# Substitutions in a minibinder against an MmcQ-like protein

The starting design is a 63-residue minibinder that rests two helices against its target, an MmcQ-like protein from Actinomycetota.

Target: MTRDLLVQICLEQPEAIEDFPFGEHVSVFKVGGKMFALLPFGSDVVSVTVKCDPGKAESLRQKYSAVRASNFHKKHWNRVFLDGSIPLKEIQEWIEDSYDLVVDNLPKTLRSRLQQEIRDLGD

Starting design: NEELEEAKEMLEILKDYLEELIESYRRKPKNSPEGIKLLRAIISFIRQIIKLEKKIEELEKNQ

Co-folded model of the target and the binder:
């Protein structure tokens, strides 16, 4: 249930697709060919890895024990464990923030089109 | 190079997932159905990590 809900949240983002560039054991969600979320299969605790600005990523890791970096040098990605300590609504917001961050870094024409689509949805 | 940096970040994420799978595998009874399924996933991840490492090497040559 929880994993399926995270998949739904990822796919609700405009033009998001699910792909398996690293094989069947991790879902990778992309927009404009760029990854914004990863969902591994088979983990004991469901987790999602999302992109985040480095300063914010560090702040979130300090605030929540369920937010981890995989190593000392993981600048832009946080792994969020759904162990019940973080409301799903906050995790959803972080997926949406990751999507927006990735769109902001897409090539200009695609970025402008998607940013307008996002604004239209938020109306 | 943005493509190179992204590939390196993905490599670290995959290694983290692999470590977790290996830890889960070690906790399973030897030769259990769950352990065999985890072992298949571990092998698959190792192959993907090697493929990504080769891609990174190619990208570094082209810098």
């Amino acid at each position: 249930m929880t994993r399926d809900l995270l998949v739904q949240i990822c796919l609700e983002q405009p033009e998001a697709i699910e792909d398996f560039p690293f094989g069947e054991h991790v879902s990778v969600f992309k927009v404009g060919g760029k990854m914004f979320a990863l969902l591994p299969f088979g983990s004991d605790v469901v987790s999602v890895t999302v992109k985040c600005d480095p300063g914010k990523a560090e702040s979130l890791r300090q605030k929540y024990s369920a937010v981890r970096a995989s190593n000392f040098h993981k600048k832009h990605w946080n792994r969020v464990f759904l162990d019940g300590s973080i409301p799903l609504k906050e995790i959803q917001e972080w997926i949406e923030d990751s999507y927006d961050l990735v769109v902001d870094n897409l090539p200009k024409t695609l970025r402008s089109r998607l940013q307008q689509e996002i604004r239209d949805l938020g109306d | 190079n943005e493509e190179l940096e992204e590939a390196k970040e993905m490599l670290e994420i995959l290694k983290d997932y692999l470590e977790e799978l290996i830890e889960s595998y070690r906790r399973k009874p030897k030769n259990s159905p769950e352990g065999i399924k985890l072992l298949r996933a571990i092998i698959s991840f190792i192959r993907q990590i090697i493929k990504l490492e080769k891609k990174i090497e190619e990208l570094e040559k082209n810098q």

Helix 1 supplies most of the interface. Its M10, I13, L14 and Y17 cover a largely nonpolar surface that includes target F22, V26, M35, L38 and W77. On either side, binder E9 hydrogen-bonds to target H76 and W77, and binder E20 pairs with target R79. Helix 2 meets target F22, H25 and V26. All structures and binding changes described here are computed predictions rather than laboratory measurements.

## E20Q

Predicted binding is essentially unchanged by E20Q, which is not kept. The glutamate hydrogen-bonds to target S43 and forms a salt bridge with R79. Glutamine instead hydrogen-bonds to R79 and touches target F81, which may offset the lost charge.

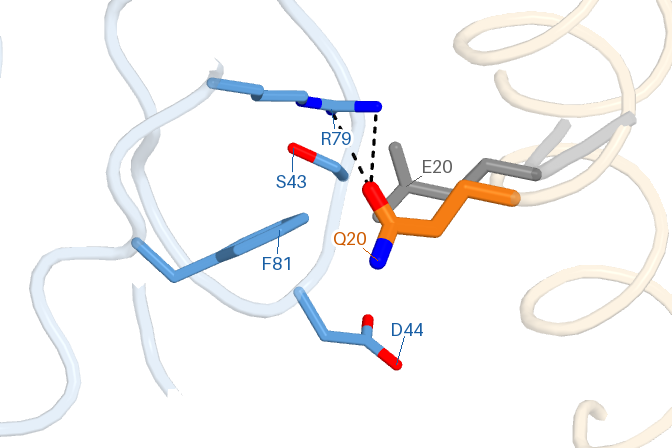
E20Q near target S43, D44, R79 and F81, with the old side chain gray, the new one orange and target residues blue. These views use one predicted model apiece and draw its polar contacts as dashes; the discussion ignores those that don't recur across predictions.

## E9L

The E9L mutant is predicted to bind more weakly. Leucine lies against target M35 and W77 but cannot hydrogen-bond to H76 or W77, and binder I13 also loses contact with W77. The site appears to prefer a hydrogen-bond acceptor to extra nonpolar surface.

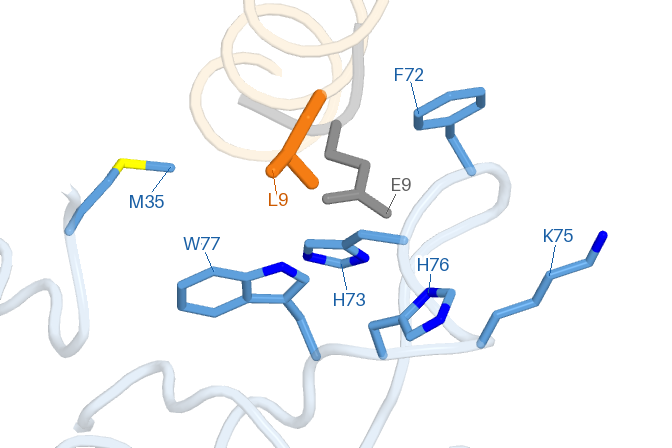
E9L beside target M35, H76 and W77.

## F45W

F45W, on helix 2, is expected to reduce affinity. Both rings contact target H25 and V26, but binder A41 loses its contact with H25, possibly displaced by the larger indole. A new hydrogen bond from binder D16 to the target N71 backbone does not appear to compensate.

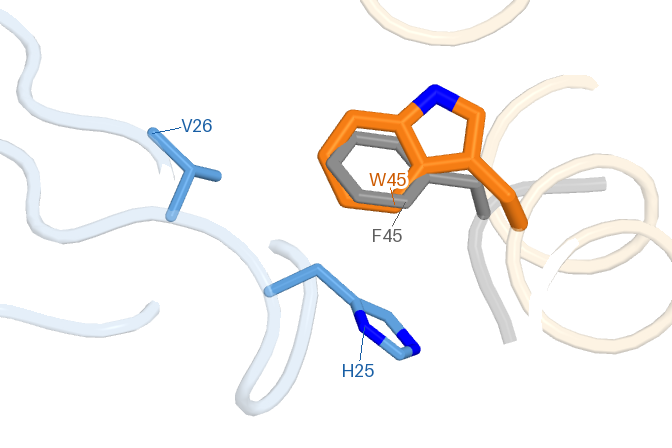
F45W against target H25 and V26.

## E6I, E9F and F45L

With E6I, E9F and F45L together, the modelled interface deteriorates sharply. The original residues provide a salt bridge to target K34, hydrogen bonds to H76 and W77, and aromatic contact with H25 and V26. The mutant cannot be placed reliably on the target, so its contacts are unknown and no single substitution can be blamed.

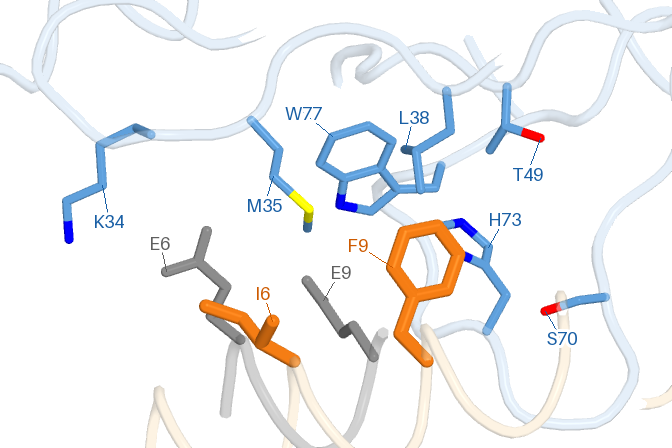
E6I and E9F with target K34, M35 and W77.

## Q48H

Q48H strengthens the modelled interaction, and this mutant replaces the start as the working design. Histidine retains glutamine's contact with target F22 and adds hydrogen bonds to the backbone of F22 and G23. These plausibly secure helix 2 to this loop, whose exposed backbone offers polar partners.

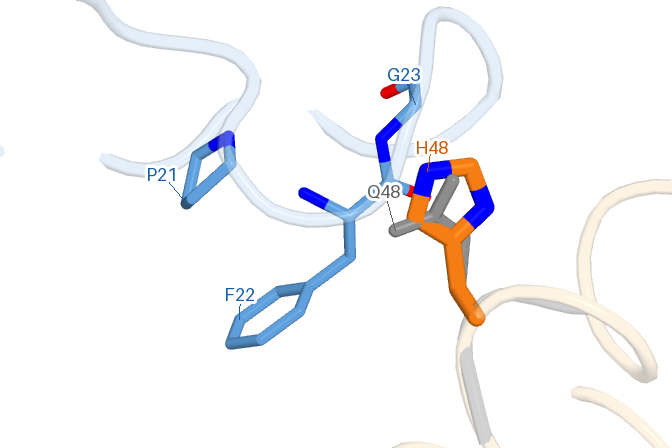
Q48H beside target P21, F22 and G23.

## E12D

E12D leaves predicted binding about the same and is not adopted here. Glutamate rests against target F72 and H73, which the shorter aspartate only grazes. Hydrogen bonds to target H76 and N71 disappear elsewhere, while binder I13 gains contact with target L38.

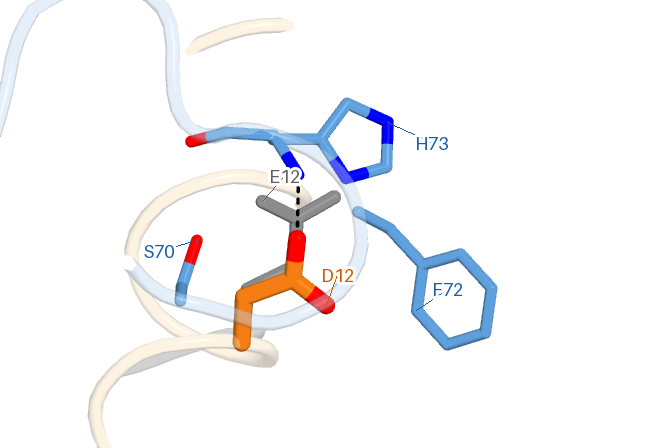
E12D near target S70, F72 and H73.

## E12T

Expected affinity hardly moves with E12T, so the working design stands. Threonine keeps the contact with target F72 and exchanges H73 for K74. This target loop seems to accommodate several polar side chains.

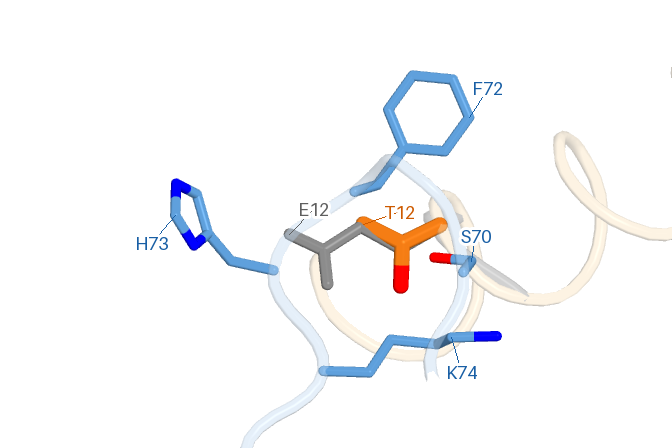
E12T near target F72, H73 and K74.

## E9D

E9D is expected to enhance affinity and joins H48 in the working design. Aspartate still touches and hydrogen-bonds to target W77, while its other hydrogen bond shifts from H76 to N71. Together with the leucine result, this suggests that a carboxylate suits the site, and that a shorter one fits better.

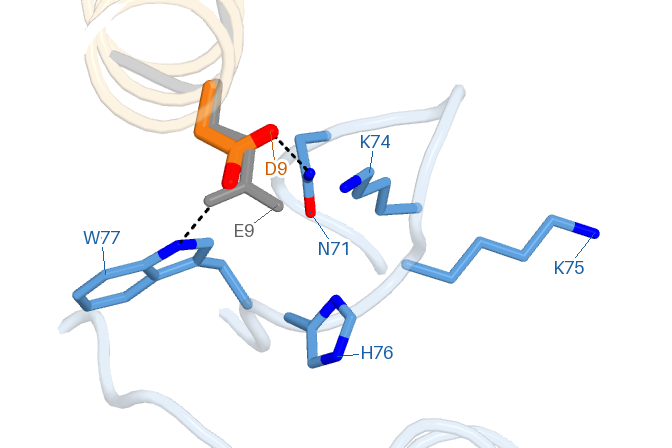
E9D among target N71, H76 and W77.

## Y17F

Predicted binding is reduced by Y17F. Phenylalanine preserves the ring contacts with target V26, L38, P40 and R79, but lacks the hydroxyl that hydrogen-bonds to T49. That bond is the likeliest cause, although binder M10 also loses contact with target W77, and binder E6 gains a salt bridge to target K34.

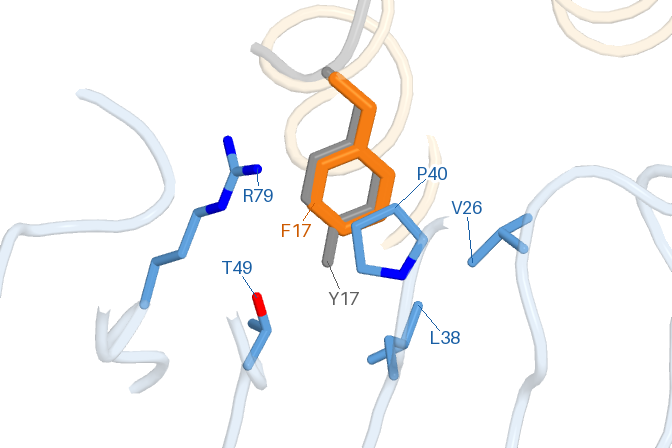
Y17F among target V26, L38, P40, T49 and R79.

## H48Q

The reversion H48Q weakens the modelled interaction, so histidine stays. Glutamine still touches target F22 but gives up the backbone hydrogen bonds to F22 and G23, consistent with those bonds helping. Contact between binder M10 and target W77 is also lost.

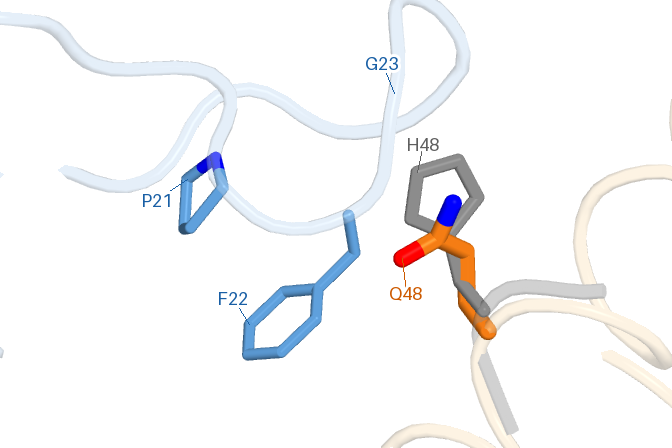
H48Q beside target P21, F22 and G23.

## E20D

E20D has no clear effect on predicted binding and is set aside. Aspartate keeps the salt bridge to target R79 but loses the hydrogen bond to S43. Elsewhere, binder L21 gains contact with target G42 as binder D16 loses its own bridge to R79.

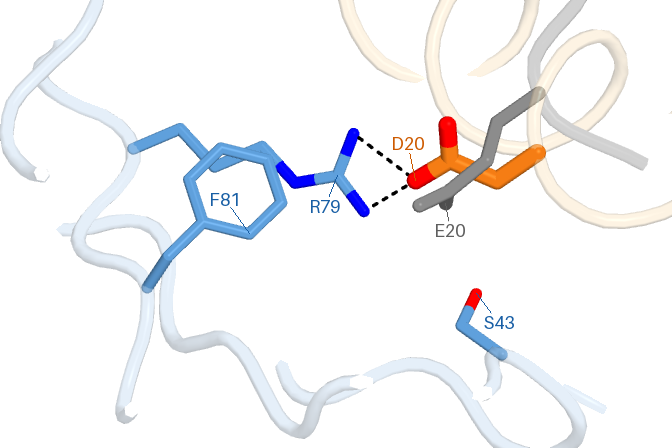
E20D near target S43, R79 and F81.

## I13N

The I13N mutant is predicted to bind far more weakly. Isoleucine fits against target L38, T49, S70 and W77, whereas asparagine makes only marginal contact there. A polar amide probably leaves this central, largely hydrophobic site poorly filled. Binder D16 also loses its bridge to target R79, and new peripheral contacts with target G42 and D44 do not make up the difference.

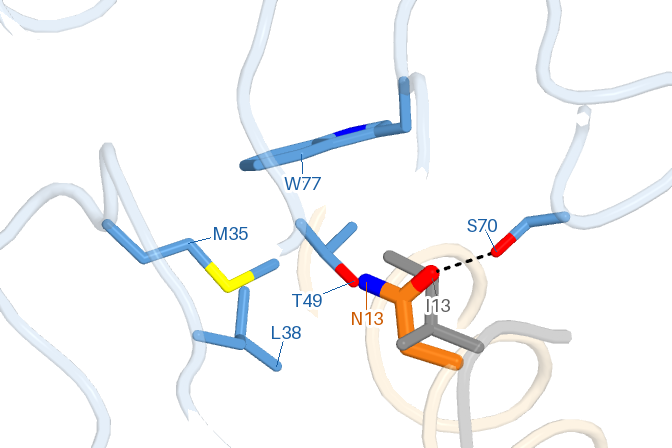
I13N facing target L38, T49, S70 and W77.

## M10A, E12D and H48Q

When M10A, E12D and H48Q are combined, the modelled interface improves, and all three enter the working design. Alanine keeps methionine's contacts with target F22 and M35 but no longer reaches L38 or W77. Binder residue 12 moves from target N71 to F72 and K74, binder Q48 lacks histidine's backbone hydrogen bonds, and binder E6 gains contact with target K34.

The contacts do not readily explain the gain. E12D was neutral and H48Q unfavorable in earlier backgrounds, so a smaller residue 10 might let the helix settle better, but M10A is never tested alone.

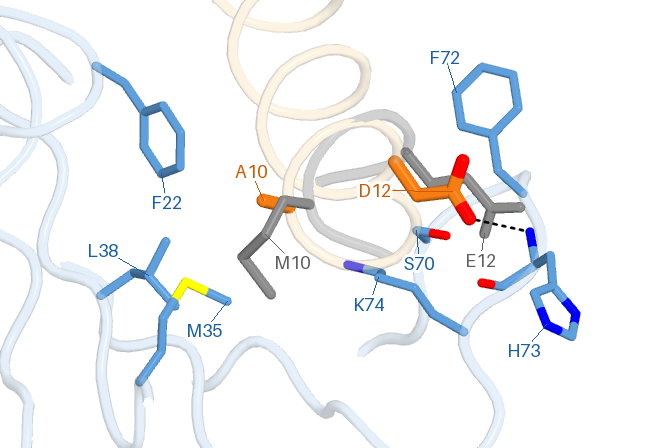
M10A and E12D with target F22, M35, L38, F72 and K74.

## Y17H, S24A and E57A

Together, Y17H, S24A and E57A are expected to reduce affinity greatly. Histidine touches target P40 and hydrogen-bonds to R79, but loses tyrosine's contact with V26 and its bond to T49. Binder S24 only brushes target D44, and neither binder E57 nor the new alanines hold a steady contact. Position 17 is therefore the likeliest source, in line with Y17F, though it is not isolated here.

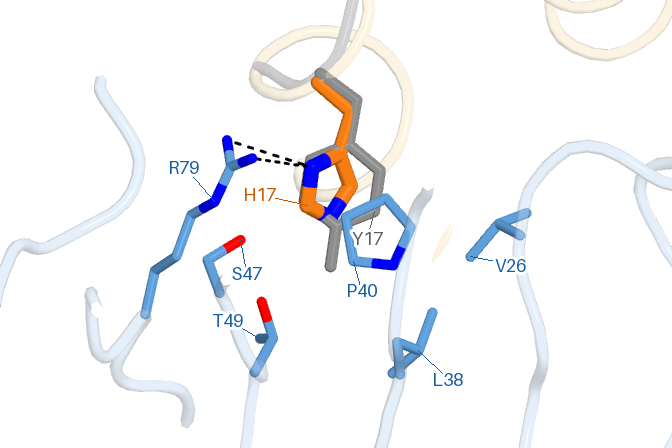
Y17H among target V26, P40, T49 and R79.

## D9W, E19N and Q48L

The mutant carrying D9W, E19N and Q48L shows a much weaker modelled interaction. The replaced residues hydrogen-bond to target W77, hydrogen-bond to N71 and touch F22, respectively. No dependable bound arrangement emerges for the mutant. Losing the carboxylate at position 9 may contribute, as with E9L, but the effects cannot be separated.

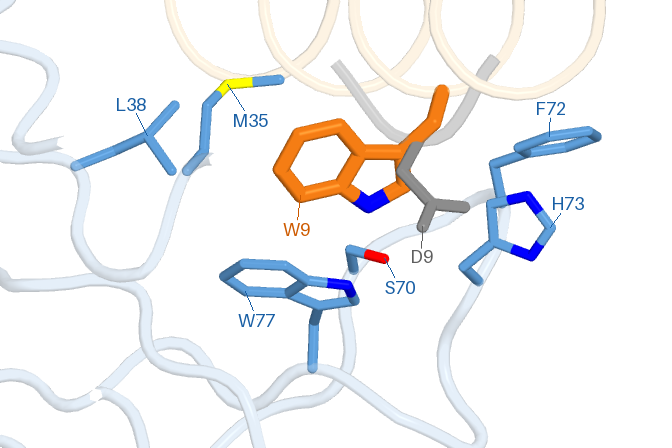
D9W with target M35, F72, H73 and W77.

## K28R

With K28R, in the binder's loop, predicted binding stays level and lysine is retained. Arginine turns a glancing contact with target D44 into a salt bridge, and binder E2 gains another with target K34. Such peripheral ion pairs may add little because water competes for them.

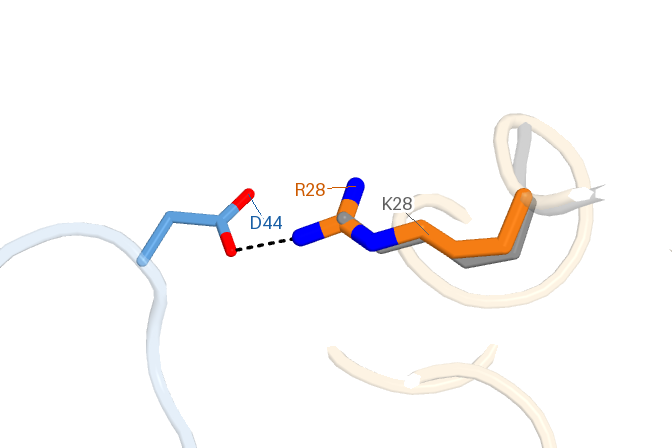
K28R beside target D44.

## E3R

E3R makes little difference to the modelled interaction and is not carried forward. Glutamate scarcely reaches target K34 and arginine has no lasting partner, suggesting that this position lies outside the effective interface.

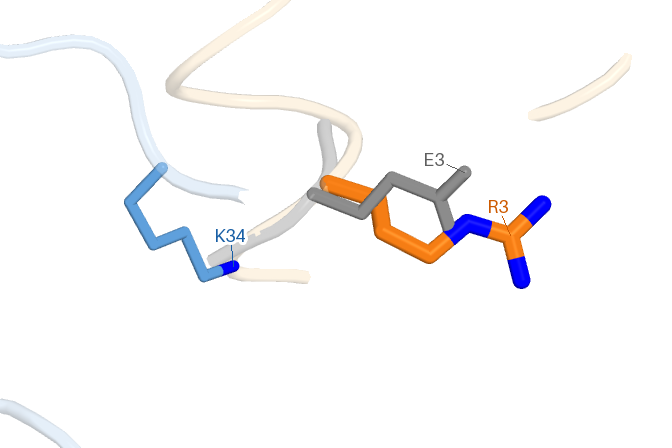
E3R near target K34.

## E20D in the A10 background

In the updated working design, E20D again leaves predicted binding about the same and is not kept. The salt bridge to target R79 persists without the hydrogen bond to S43. New contacts with target L38, G42 and N71 may balance the loss of a contact with F72 and a hydrogen bond to N71.

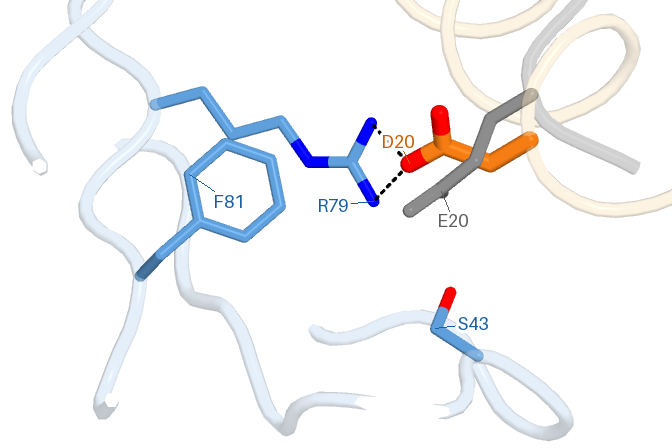
E20D with target S43, R79 and F81.

## Final design: E9D, M10A and E12D

The best design overall differs from the start by E9D, M10A and E12D, with position 48 back at glutamine. It is predicted to bind far more tightly, and its interface is modelled with confidence.

Final design: NEELEEAKDALDILKDYLEELIESYRRKPKNSPEGIKLLRAIISFIRQIIKLEKKIEELEKNQ

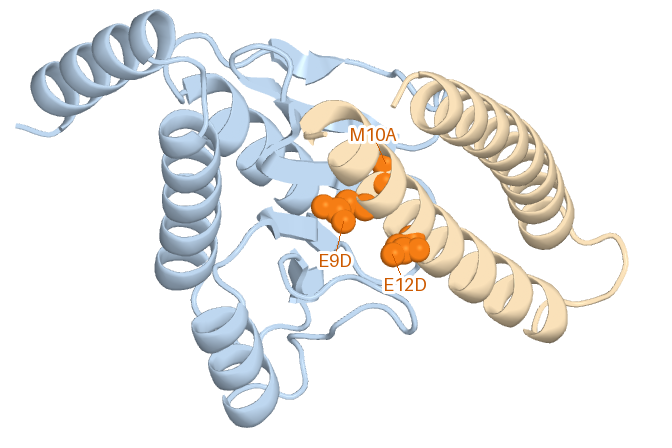
The final complex, with the target pale blue, the binder pale orange and side chains that differ from the start as orange spheres.

## What the target wants from a binder

The predictions favor a helix anchored at binder positions 9, 13 and 17. Position 9 does best with a short carboxylate that hydrogen-bonds to target W77. Position 13 suits a hydrophobic side chain against target L38, T49 and W77, and position 17 suits tyrosine, whose ring covers target V26 and P40 while its hydroxyl reaches T49.

On helix 2, phenylalanine is preferred to tryptophan at position 45. Histidine outperforms glutamine at 48 in single substitutions, although the best design has glutamine alongside A10 and D12. Binder positions 12 and 20 tolerate the polar alternatives tried, and arginine at 3 or 28 brings no clear gain. The predictions argue against nonpolar or bulky residues at 9, a polar residue at 13 and removal of the hydroxyl at 17.